# Nanobody mutations at the surface of a bacterial oxidoreductase

The target is a bacterial deazaflavin-dependent oxidoreductase of the nitroreductase family.

Target sequence: MQERTVPQEPPYLYLTTTGRRSGRPHQIEIWFTTHEGRCFVISERAESADWVRNLRREPRVTISVGSRDAAPIAARARVLAAGRERALWDAVRARSVEKYGWGDGLVVEIEPSAER

Starting nanobody, numbered sequentially along the chain: QVQLVESGGGLVQAGGSLRLSCAASGRTDSIKFVGWFRQAQGKEREFVATISMYSGSAYYTNSVKGRFTISRDDATNTVYLQMNSLKPEDTAIYYCAAMVGHGPYGLRHPDDWGYWGQGTQVTVSS

Here is the predicted structure of the unmutated complex.
Amino acid sequence: MQERTVPQEPPYLYLTTTGRRSGRPHQIEIWFTTHEGRCFVISERAESADWVRNLRREPRVTISVGSRDAAPIAARARVLAAGRERALWDAVRARSVEKYGWGDGLVVEIEPSAER
Amino acid sequence: QVQLVESGGGLVQAGGSLRLSCAASGRTDSIKFVGWFRQAQGKEREFVATISMYSGSAYYTNSVKGRFTISRDDATNTVYLQMNSLKPEDTAIYYCAAMVGHGPYGLRHPDDWGYWGQGTQVTVSS
Repeated sequence: MQERTVPQEPPYLYLTTTGRRSGRPHQIEIWFTTHEGRCFVISERAESADWVRNLRREPRVTISVGSRDAAPIAARARVLAAGRERALWDAVRARSVEKYGWGDGLVVEIEPSAER
Repeated sequence: QVQLVESGGGLVQAGGSLRLSCAASGRTDSIKFVGWFRQAQGKEREFVATISMYSGSAYYTNSVKGRFTISRDDATNTVYLQMNSLKPEDTAIYYCAAMVGHGPYGLRHPDDWGYWGQGTQVTVSS
């Protein structure tokens, strides 16, 4: 524990994507940040990460915040366009550097879905 | 399953330069980040610099930005810390570390790093 008297945003998001070959769910534990009510994750392997390839095929995902046992939330994922969304791209990467000391990679936005 | 061997420490006058080396062996393909930490007498181990083994991107603590450069040589599995414009405040034991998985606190926090070198002393005299 780094600071016992200062509450911190939890370190992990549990992101479930649909396997693009298998069709089966694949859950990963990943660093995340929040910005304006949305979750953001950064892929250090950019487009070559399997979870990125999965969500590009099927953008409907499930997230659990803070623990694998947290209530799952349906969400939609999208890869940010660094050129067209420079301000958001830069802000998310800077927030990740602040939280984890790292922010280099492809930015993915995860927006919880409205109830359907 | 990862081993790290440091070299290059020593005594140097303020304003001088020193290059530290960290040679990695074992399962080097599993290493995501290599970092340098330092521990001055009576202080906790603190973050100095990291490099991503995938992208080569580097991150530095503020007090060394512009003076220290972390780099890598993939052919030899060696990471370097070039330390220029050294100050007496840089005096510390310098440790190389490797991260193979993401810990909960991030790259600046020693507890997240699973593999460590033995440390090498850097002493900067005024």

All structures and binding effects described here are computed predictions, not laboratory measurements.

## CDR1 and CDR2 near target Glu44

Q: Binder Tyr54 rests against target Glu44 and Arg45, and binder Ser55 hydrogen-bonds to target Asp104. What do Y54F and S55R do together?

A: Predicted affinity rises, and this design becomes the parent sequence. Phe54 keeps the same neighbors. Arg55 forms a salt bridge with Asp104, hydrogen-bonds to the Glu44 backbone and reaches target Gly105. A long cation plausibly suits this acidic patch, though neither mutation is tested alone.

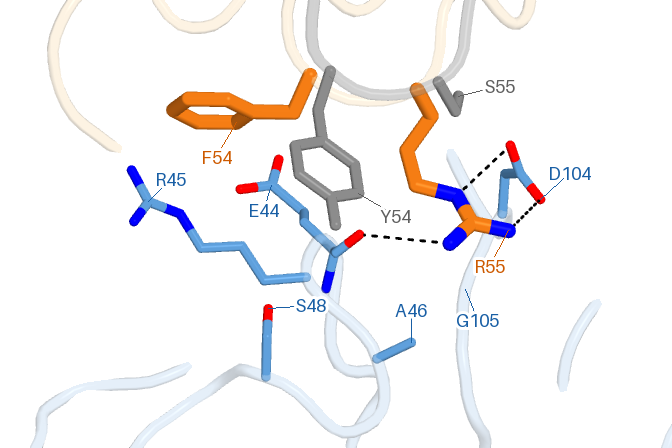
S55R and Y54F near target Glu44, Arg45 and Asp104, with old side chains gray, new ones orange and target residues blue. Here and below, any dashes link polar atoms that lie close in one sampled model; the text follows the consensus of the predictions, so the two can differ.

Q: In the new parent, binder Lys32 only grazes target Glu44. How does K32R fare?

A: It is predicted to bind more tightly and is carried forward. Arg32 forms a salt bridge with Glu44, probably helped by its longer reach. Binder His102 also gains contacts with target Tyr12 and Glu29, while Arg55 loses its bond to the Glu44 backbone.

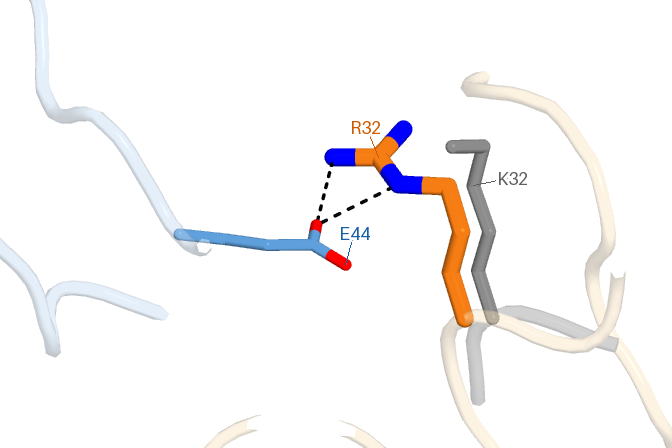
K32R beside target Glu44.

## Around target Val97 to Asp104

Q: Binder Tyr59 lies against target Val97 and Trp102 and hydrogen-bonds to the backbone of Gly103 and Asp104. Binder Arg108 bonds to the backbone of target Val97 and Glu98. What follows from Y59F with R108K?

A: The design ranks far worse. Phe59 touches Val97 and Gly101, Lys108 touches Gly101, and both positions lose their hydrogen bonds. Lysine keeps the charge, so arginine's branched hydrogen-bonding tip may be what counts at 108, although Y59F could share the blame.

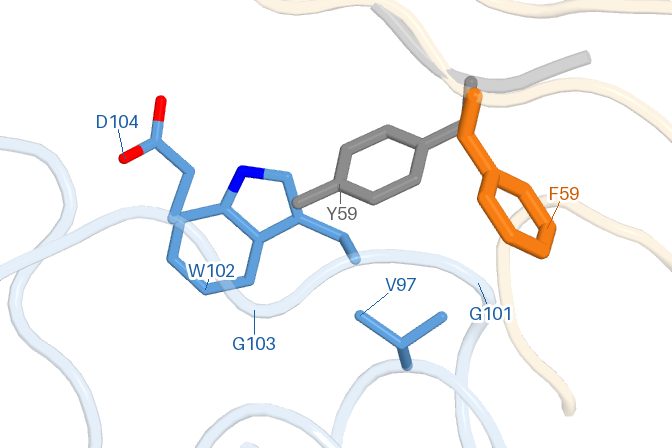
Y59F with target Val97 and Gly101 through Asp104.

Q: R55S removes the binder's salt bridge to target Asp104, and R108Y replaces the arginine bonded to target Val97 and Glu98. What is the result?

A: Predicted affinity falls sharply. Ser55 still hydrogen-bonds to Asp104. Tyr108 bonds to the Val97 backbone and meets target Gly101, but misses Glu98. Losing positive charge at both sites probably suits this acidic surface poorly.

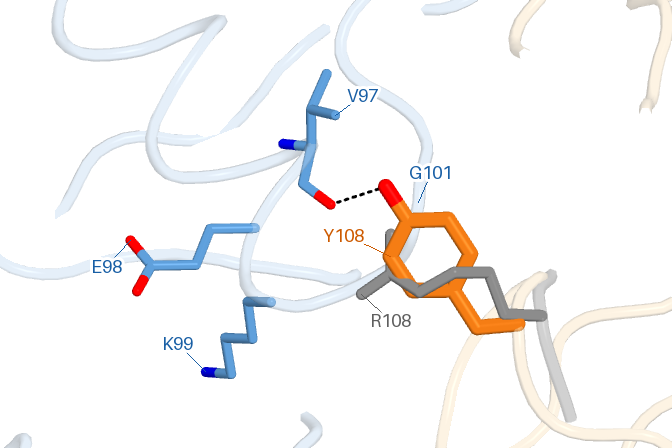
R108Y with target Val97, Glu98, Lys99 and Gly101.

Q: Binder Arg32 pairs with target Glu44, while binder Tyr59 contacts target Val97 and Trp102 through Asp104. What about R32Y with Y59F?

A: This pair is computed to be strongly unfavorable. Tyr32 hardly reaches Glu44, and Phe59 again sits by Val97 and Gly101 without hydrogen bonds. Binder His102 trades its bond to target Glu29 for one to Glu44. The lost salt bridge is a likely cost, consistent with the gain from K32R.

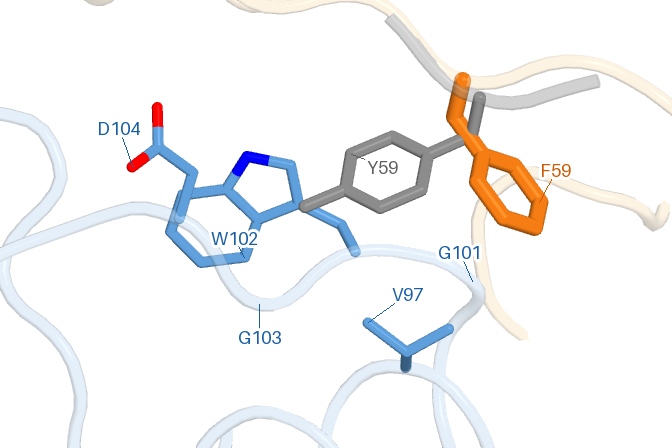
Y59F beside target Val97, Gly101, Trp102 and Asp104.

Q: Binder Ser57 hydrogen-bonds to target Asp104, and binder Arg108 to the Val97 and Glu98 backbone. How do S57R and R108Y perform?

A: The design is predicted to bind much more weakly. Arg57 touches Asp104 without bonding to it and comes close to target Arg93, which may repel it. Tyr108 merely leans on target Gly101. An acidic neighbor, it seems, is not enough to justify an arginine.

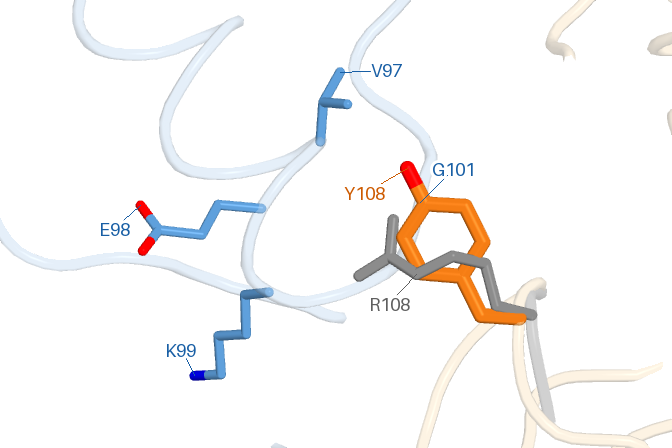
R108Y near target Val97, Glu98 and Gly101.

Q: F54W enlarges the binder ring resting on target Glu44 and Arg45, and R108Y again replaces the partner of the Val97 and Glu98 backbone. What happens?

A: It ranks far below the parent sequence. Trp54 finds no new neighbors, Tyr108 bonds to Val97 but not Glu98, and binder His102 lets go of target Glu29. R108Y has now accompanied large losses with three different partners, which makes it the likelier cause.

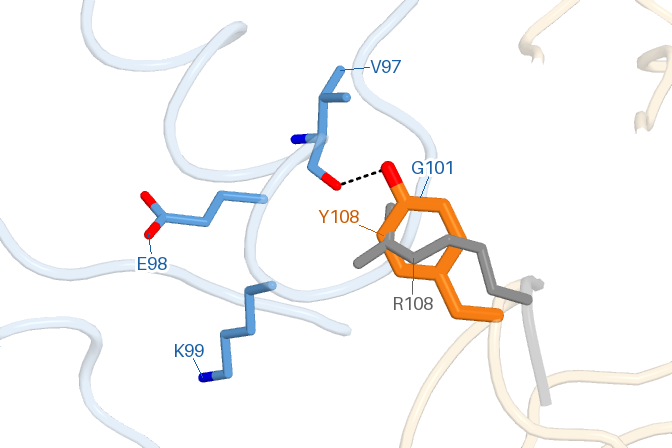
R108Y shown against target Val97, Glu98, Lys99 and Gly101.

## CDR3 and its neighbors around target Trp31

Q: Binder Pro104 sits against target Pro11 and Tyr12, and binder Arg108 holds the Val97 and Glu98 backbone. What comes of P104K with R108E?

A: Predicted affinity drops steeply. Lys104 still touches Pro11 and bonds to Tyr12 through the backbone, but Glu108 makes no lasting contact, and binder His102 loses target Glu29. Glutamate cannot donate hydrogen bonds to backbone carbonyls, and removing proline may loosen the loop.

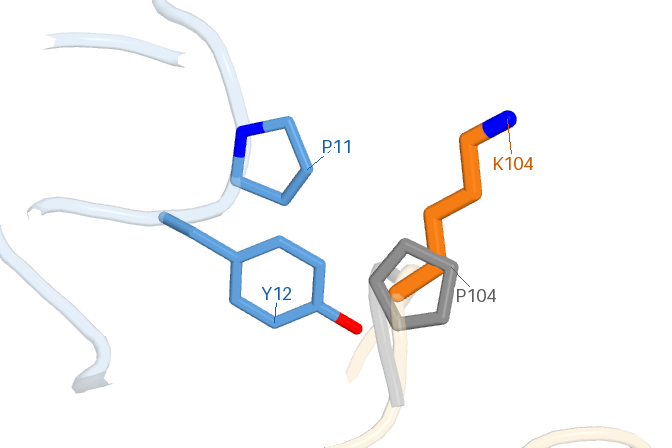
P104K beside target Pro11 and Tyr12.

Q: Binder Phe33 and Leu107 both contact target Trp31 and Trp102. Leu107 also touches target Gly101 and shares a backbone hydrogen bond with Tyr100. What do F33M and L107S do?

A: Together they are computed to be highly unfavorable. The nanobody cannot be placed reliably, so the new contacts are unknown. A flexible methionine and a small polar serine presumably cover the tryptophans less well.

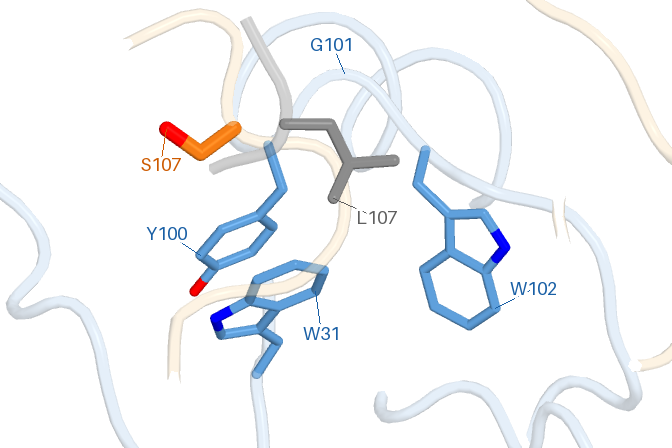
L107S, laid onto the parent's pose, with target Trp31, Tyr100, Gly101 and Trp102.

Q: Binder Gly106 only brushes target Trp31 and Tyr100. What is the effect of G106E alone?

A: It ranks far worse, and no dependable binding geometry emerges. Despite its light contact, glycine appears to matter here. There may be no room for a side chain, or the loop may need a backbone shape that glycine adopts most easily.

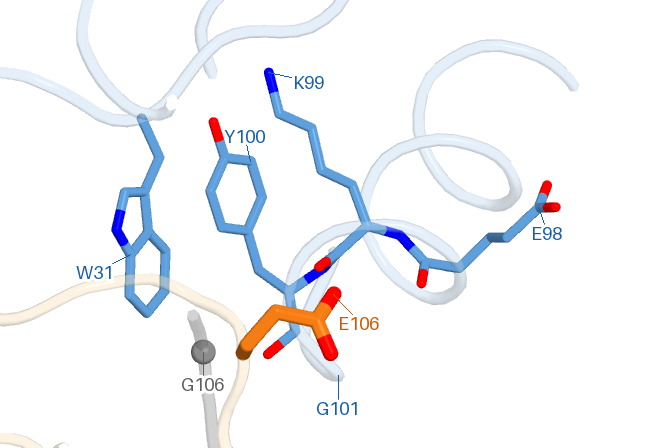
G106E, laid onto the parent's pose, near target Trp31 and Tyr100.

Q: The backbone of binder Gly103 hydrogen-bonds to target Trp31, while binder Tyr105 skims target Lys99 and Tyr100. How do G103N and Y105R fare?

A: The design is predicted to bind more weakly. Asn103 keeps the backbone bond and Arg105 stays peripheral, but binder His102 loses its contact with target Glu29 and its packing against Tyr12. The cost may therefore be indirect, through a shift in the loop.

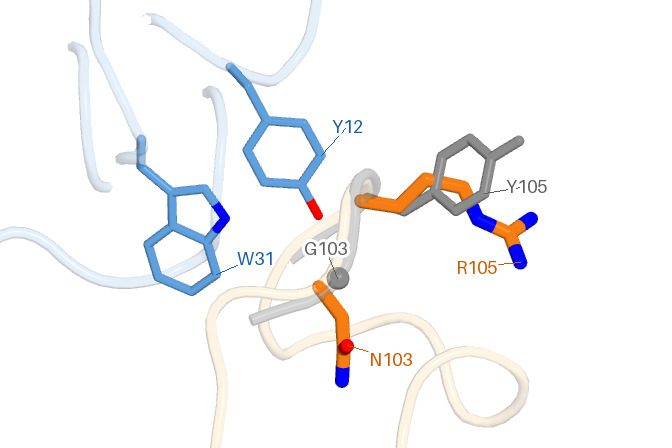
G103N and Y105R with target Tyr12 and Trp31.

Q: Binder Asp29 has no lasting target contact, and binder Gly106 lies lightly against target Trp31 and Tyr100. What about D29I with G106A?

A: Predicted affinity falls a long way, and the nanobody's placement is again uncertain. Given the G106E result, even a methyl group may be too much at 106, though D29I could contribute.

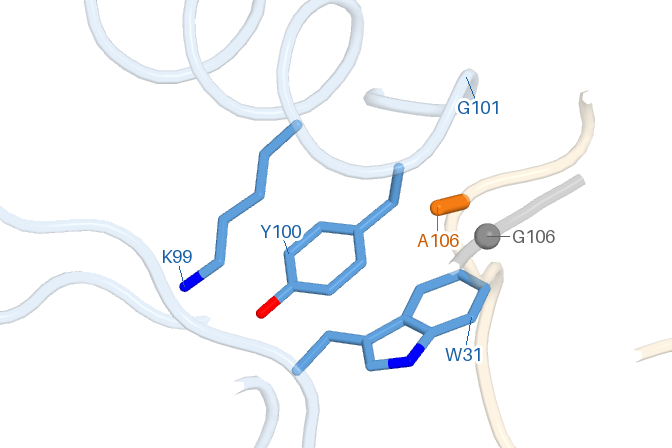
G106A, laid onto the parent's pose, near target Trp31, Lys99 and Tyr100.

Q: Binder Arg55 pairs with target Asp104. Binder His102 nestles among target Tyr12, Glu29 and Trp31, hydrogen-bonding to Glu29 and, through its backbone, to Tyr12. What follows from R55L and H102Y?

A: The combination is computed to be unfavorable. Leu55 touches target Glu44 and Asp104 but cannot form a salt bridge. Tyr102 keeps the Tyr12 backbone bond and lies against target Ile30 and Trp31, leaving Glu29. Either lost polar interaction could explain the decline.

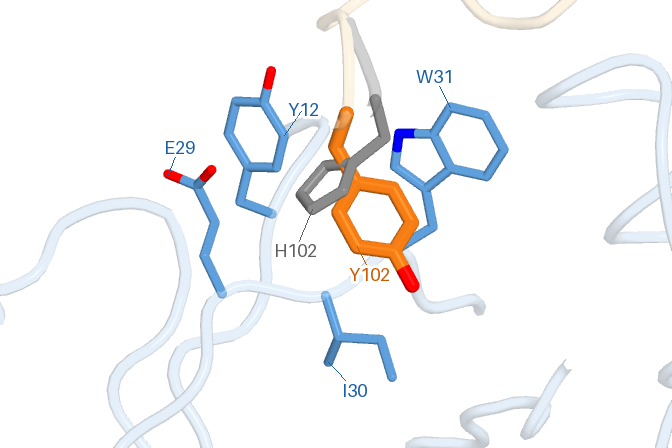
H102Y with target Tyr12, Glu29, Ile30 and Trp31.

Q: H102V replaces the binder histidine among target Tyr12, Glu29 and Trp31, and R108H replaces the arginine bonded to Val97 and Glu98. What is the outcome?

A: This design ranks worse. Val102 keeps the Tyr12 backbone bond and Trp31 contact but loses Glu29, while His108 touches only target Gly101. Both side chains are probably too short, and valine too nonpolar, to restore the missing hydrogen bonds.

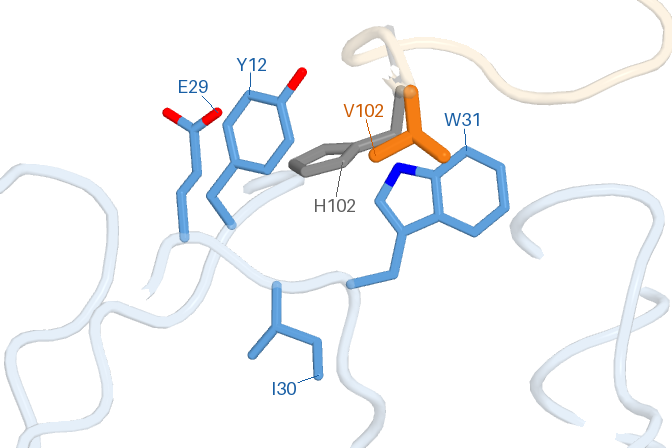
H102V with target Tyr12, Glu29 and Trp31.

## CDR2 together with CDR3

Q: Binder Phe54 rests on target Glu44 and Arg45, and binder Tyr59 spans target Val97 and Trp102 through Asp104. How do F54M and Y59Q perform?

A: Predicted affinity falls. Met54 keeps the same neighbors, but Gln59 makes only glancing contact with Val97 and Gly101. A polar side chain may pack poorly there, though the change at 54 could also matter.

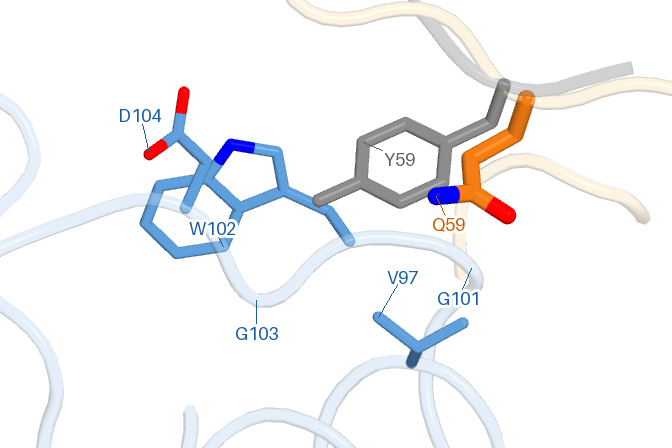
Y59Q with target Val97, Gly101, Trp102 and Asp104.

Q: Binder Arg55 pairs with target Asp104, and binder His102 bonds to target Glu29. What happens when R55S accompanies H102Y?

A: The nanobody is predicted to bind more weakly. Ser55 offers Asp104 a hydrogen bond in place of the salt bridge, and Tyr102 again leaves Glu29 for target Ile30. All three designs that replace His102 lose Glu29, suggesting that the compact, polar histidine fits best, though each carries a second mutation.

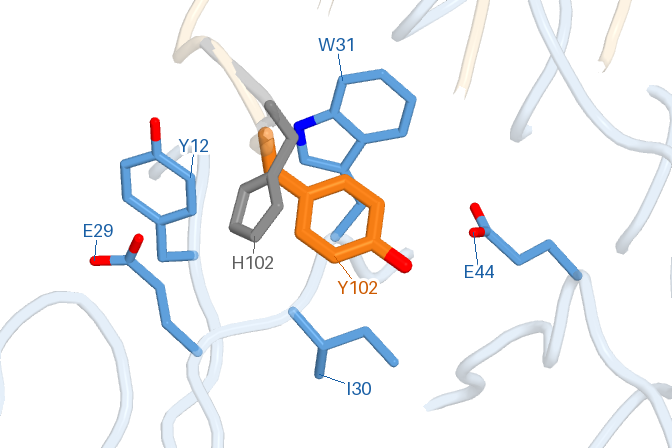
H102Y among target Tyr12, Glu29, Ile30, Trp31 and Glu44.

Q: Binder Tyr59 lies against target Val97 and Trp102, and binder Pro104 against target Pro11 and Tyr12. What do Y59K and P104E do?

A: They rank far worse, leaving no trustworthy model of the complex. Charges at two largely nonpolar contacts are a plausible cause, but their effects cannot be separated.

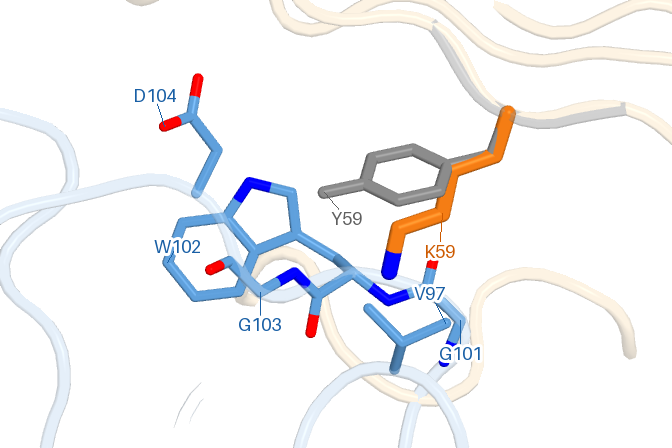
Y59K, laid onto the parent's pose, near target Val97 and Gly101 through Asp104.

Q: Binder Tyr59 touches target Val97 and Trp102 and bonds to the Gly103 and Asp104 backbone, while binder Gly114 makes no lasting contact. How does Y59L with G114D fare?

A: Predicted affinity rises, and both mutations are kept. Leu59 touches only target Gly101, Asp114 has no steady partner, and binder Arg55 gains a hydrogen bond to the Asp104 backbone. These contacts do not clearly explain the gain, and neither mutation can be credited alone. Tyrosine's hydrogen bonds at 59 appear dispensable in this combination.

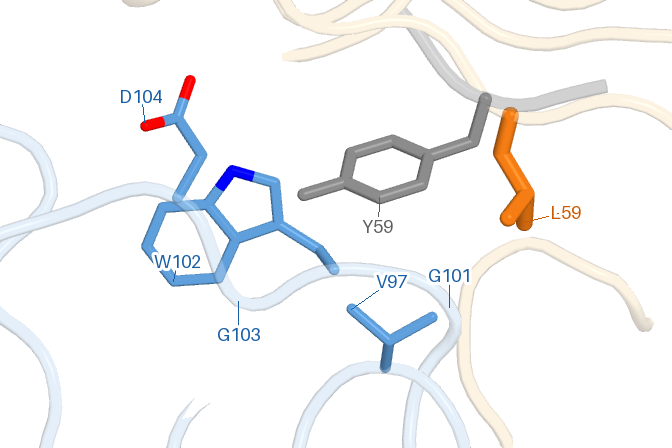
Y59L with target Val97, Gly101, Trp102 and Asp104.

## What this target wants from a binder

The best design carries K32R, Y54F, S55R, Y59L and G114D. It ranks far better than the starting nanobody, and its interface is predicted with confidence.

Final sequence: QVQLVESGGGLVQAGGSLRLSCAASGRTDSIRFVGWFRQAQGKEREFVATISMFRGSALYTNSVKGRFTISRDDATNTVYLQMNSLKPEDTAIYYCAAMVGHGPYGLRHPDDWDYWGQGTQVTVSS

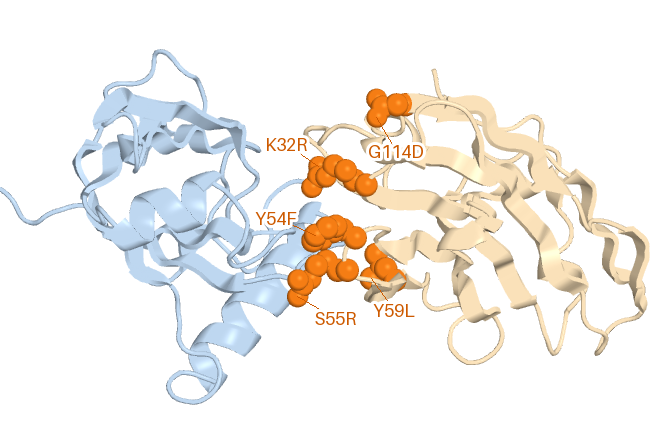
The final complex, with the target pale blue, the binder pale orange and side chains that differ from the start as orange spheres.

The predictions favor arginine at three binder positions: 32 facing target Glu44, 55 facing target Asp104, and 108 bonding to the backbone of target Val97 and Glu98. They also favor binder His102 against target Glu29 and a small hydrogen-bonding serine at 57.

Nonpolar side chains complete the modelled interface. Binder Phe33 and Leu107 cover target Trp102, with Phe33 also meeting Trp31. Binder Pro104 rests on target Pro11 and Tyr12, and Phe54 on Glu44 and Arg45. Leucine is favored at 59, at least alongside Asp114. Glycine is preferred at 106, and more tentatively at 103.

The predictions argue against any replacement tried for Arg108, a side chain at 106, positive charge at 57 near target Arg93, and polar or charged residues at 59, 104 and 107. Only K32R and G106E are tested alone, so the other preferences are inferred from paired mutations.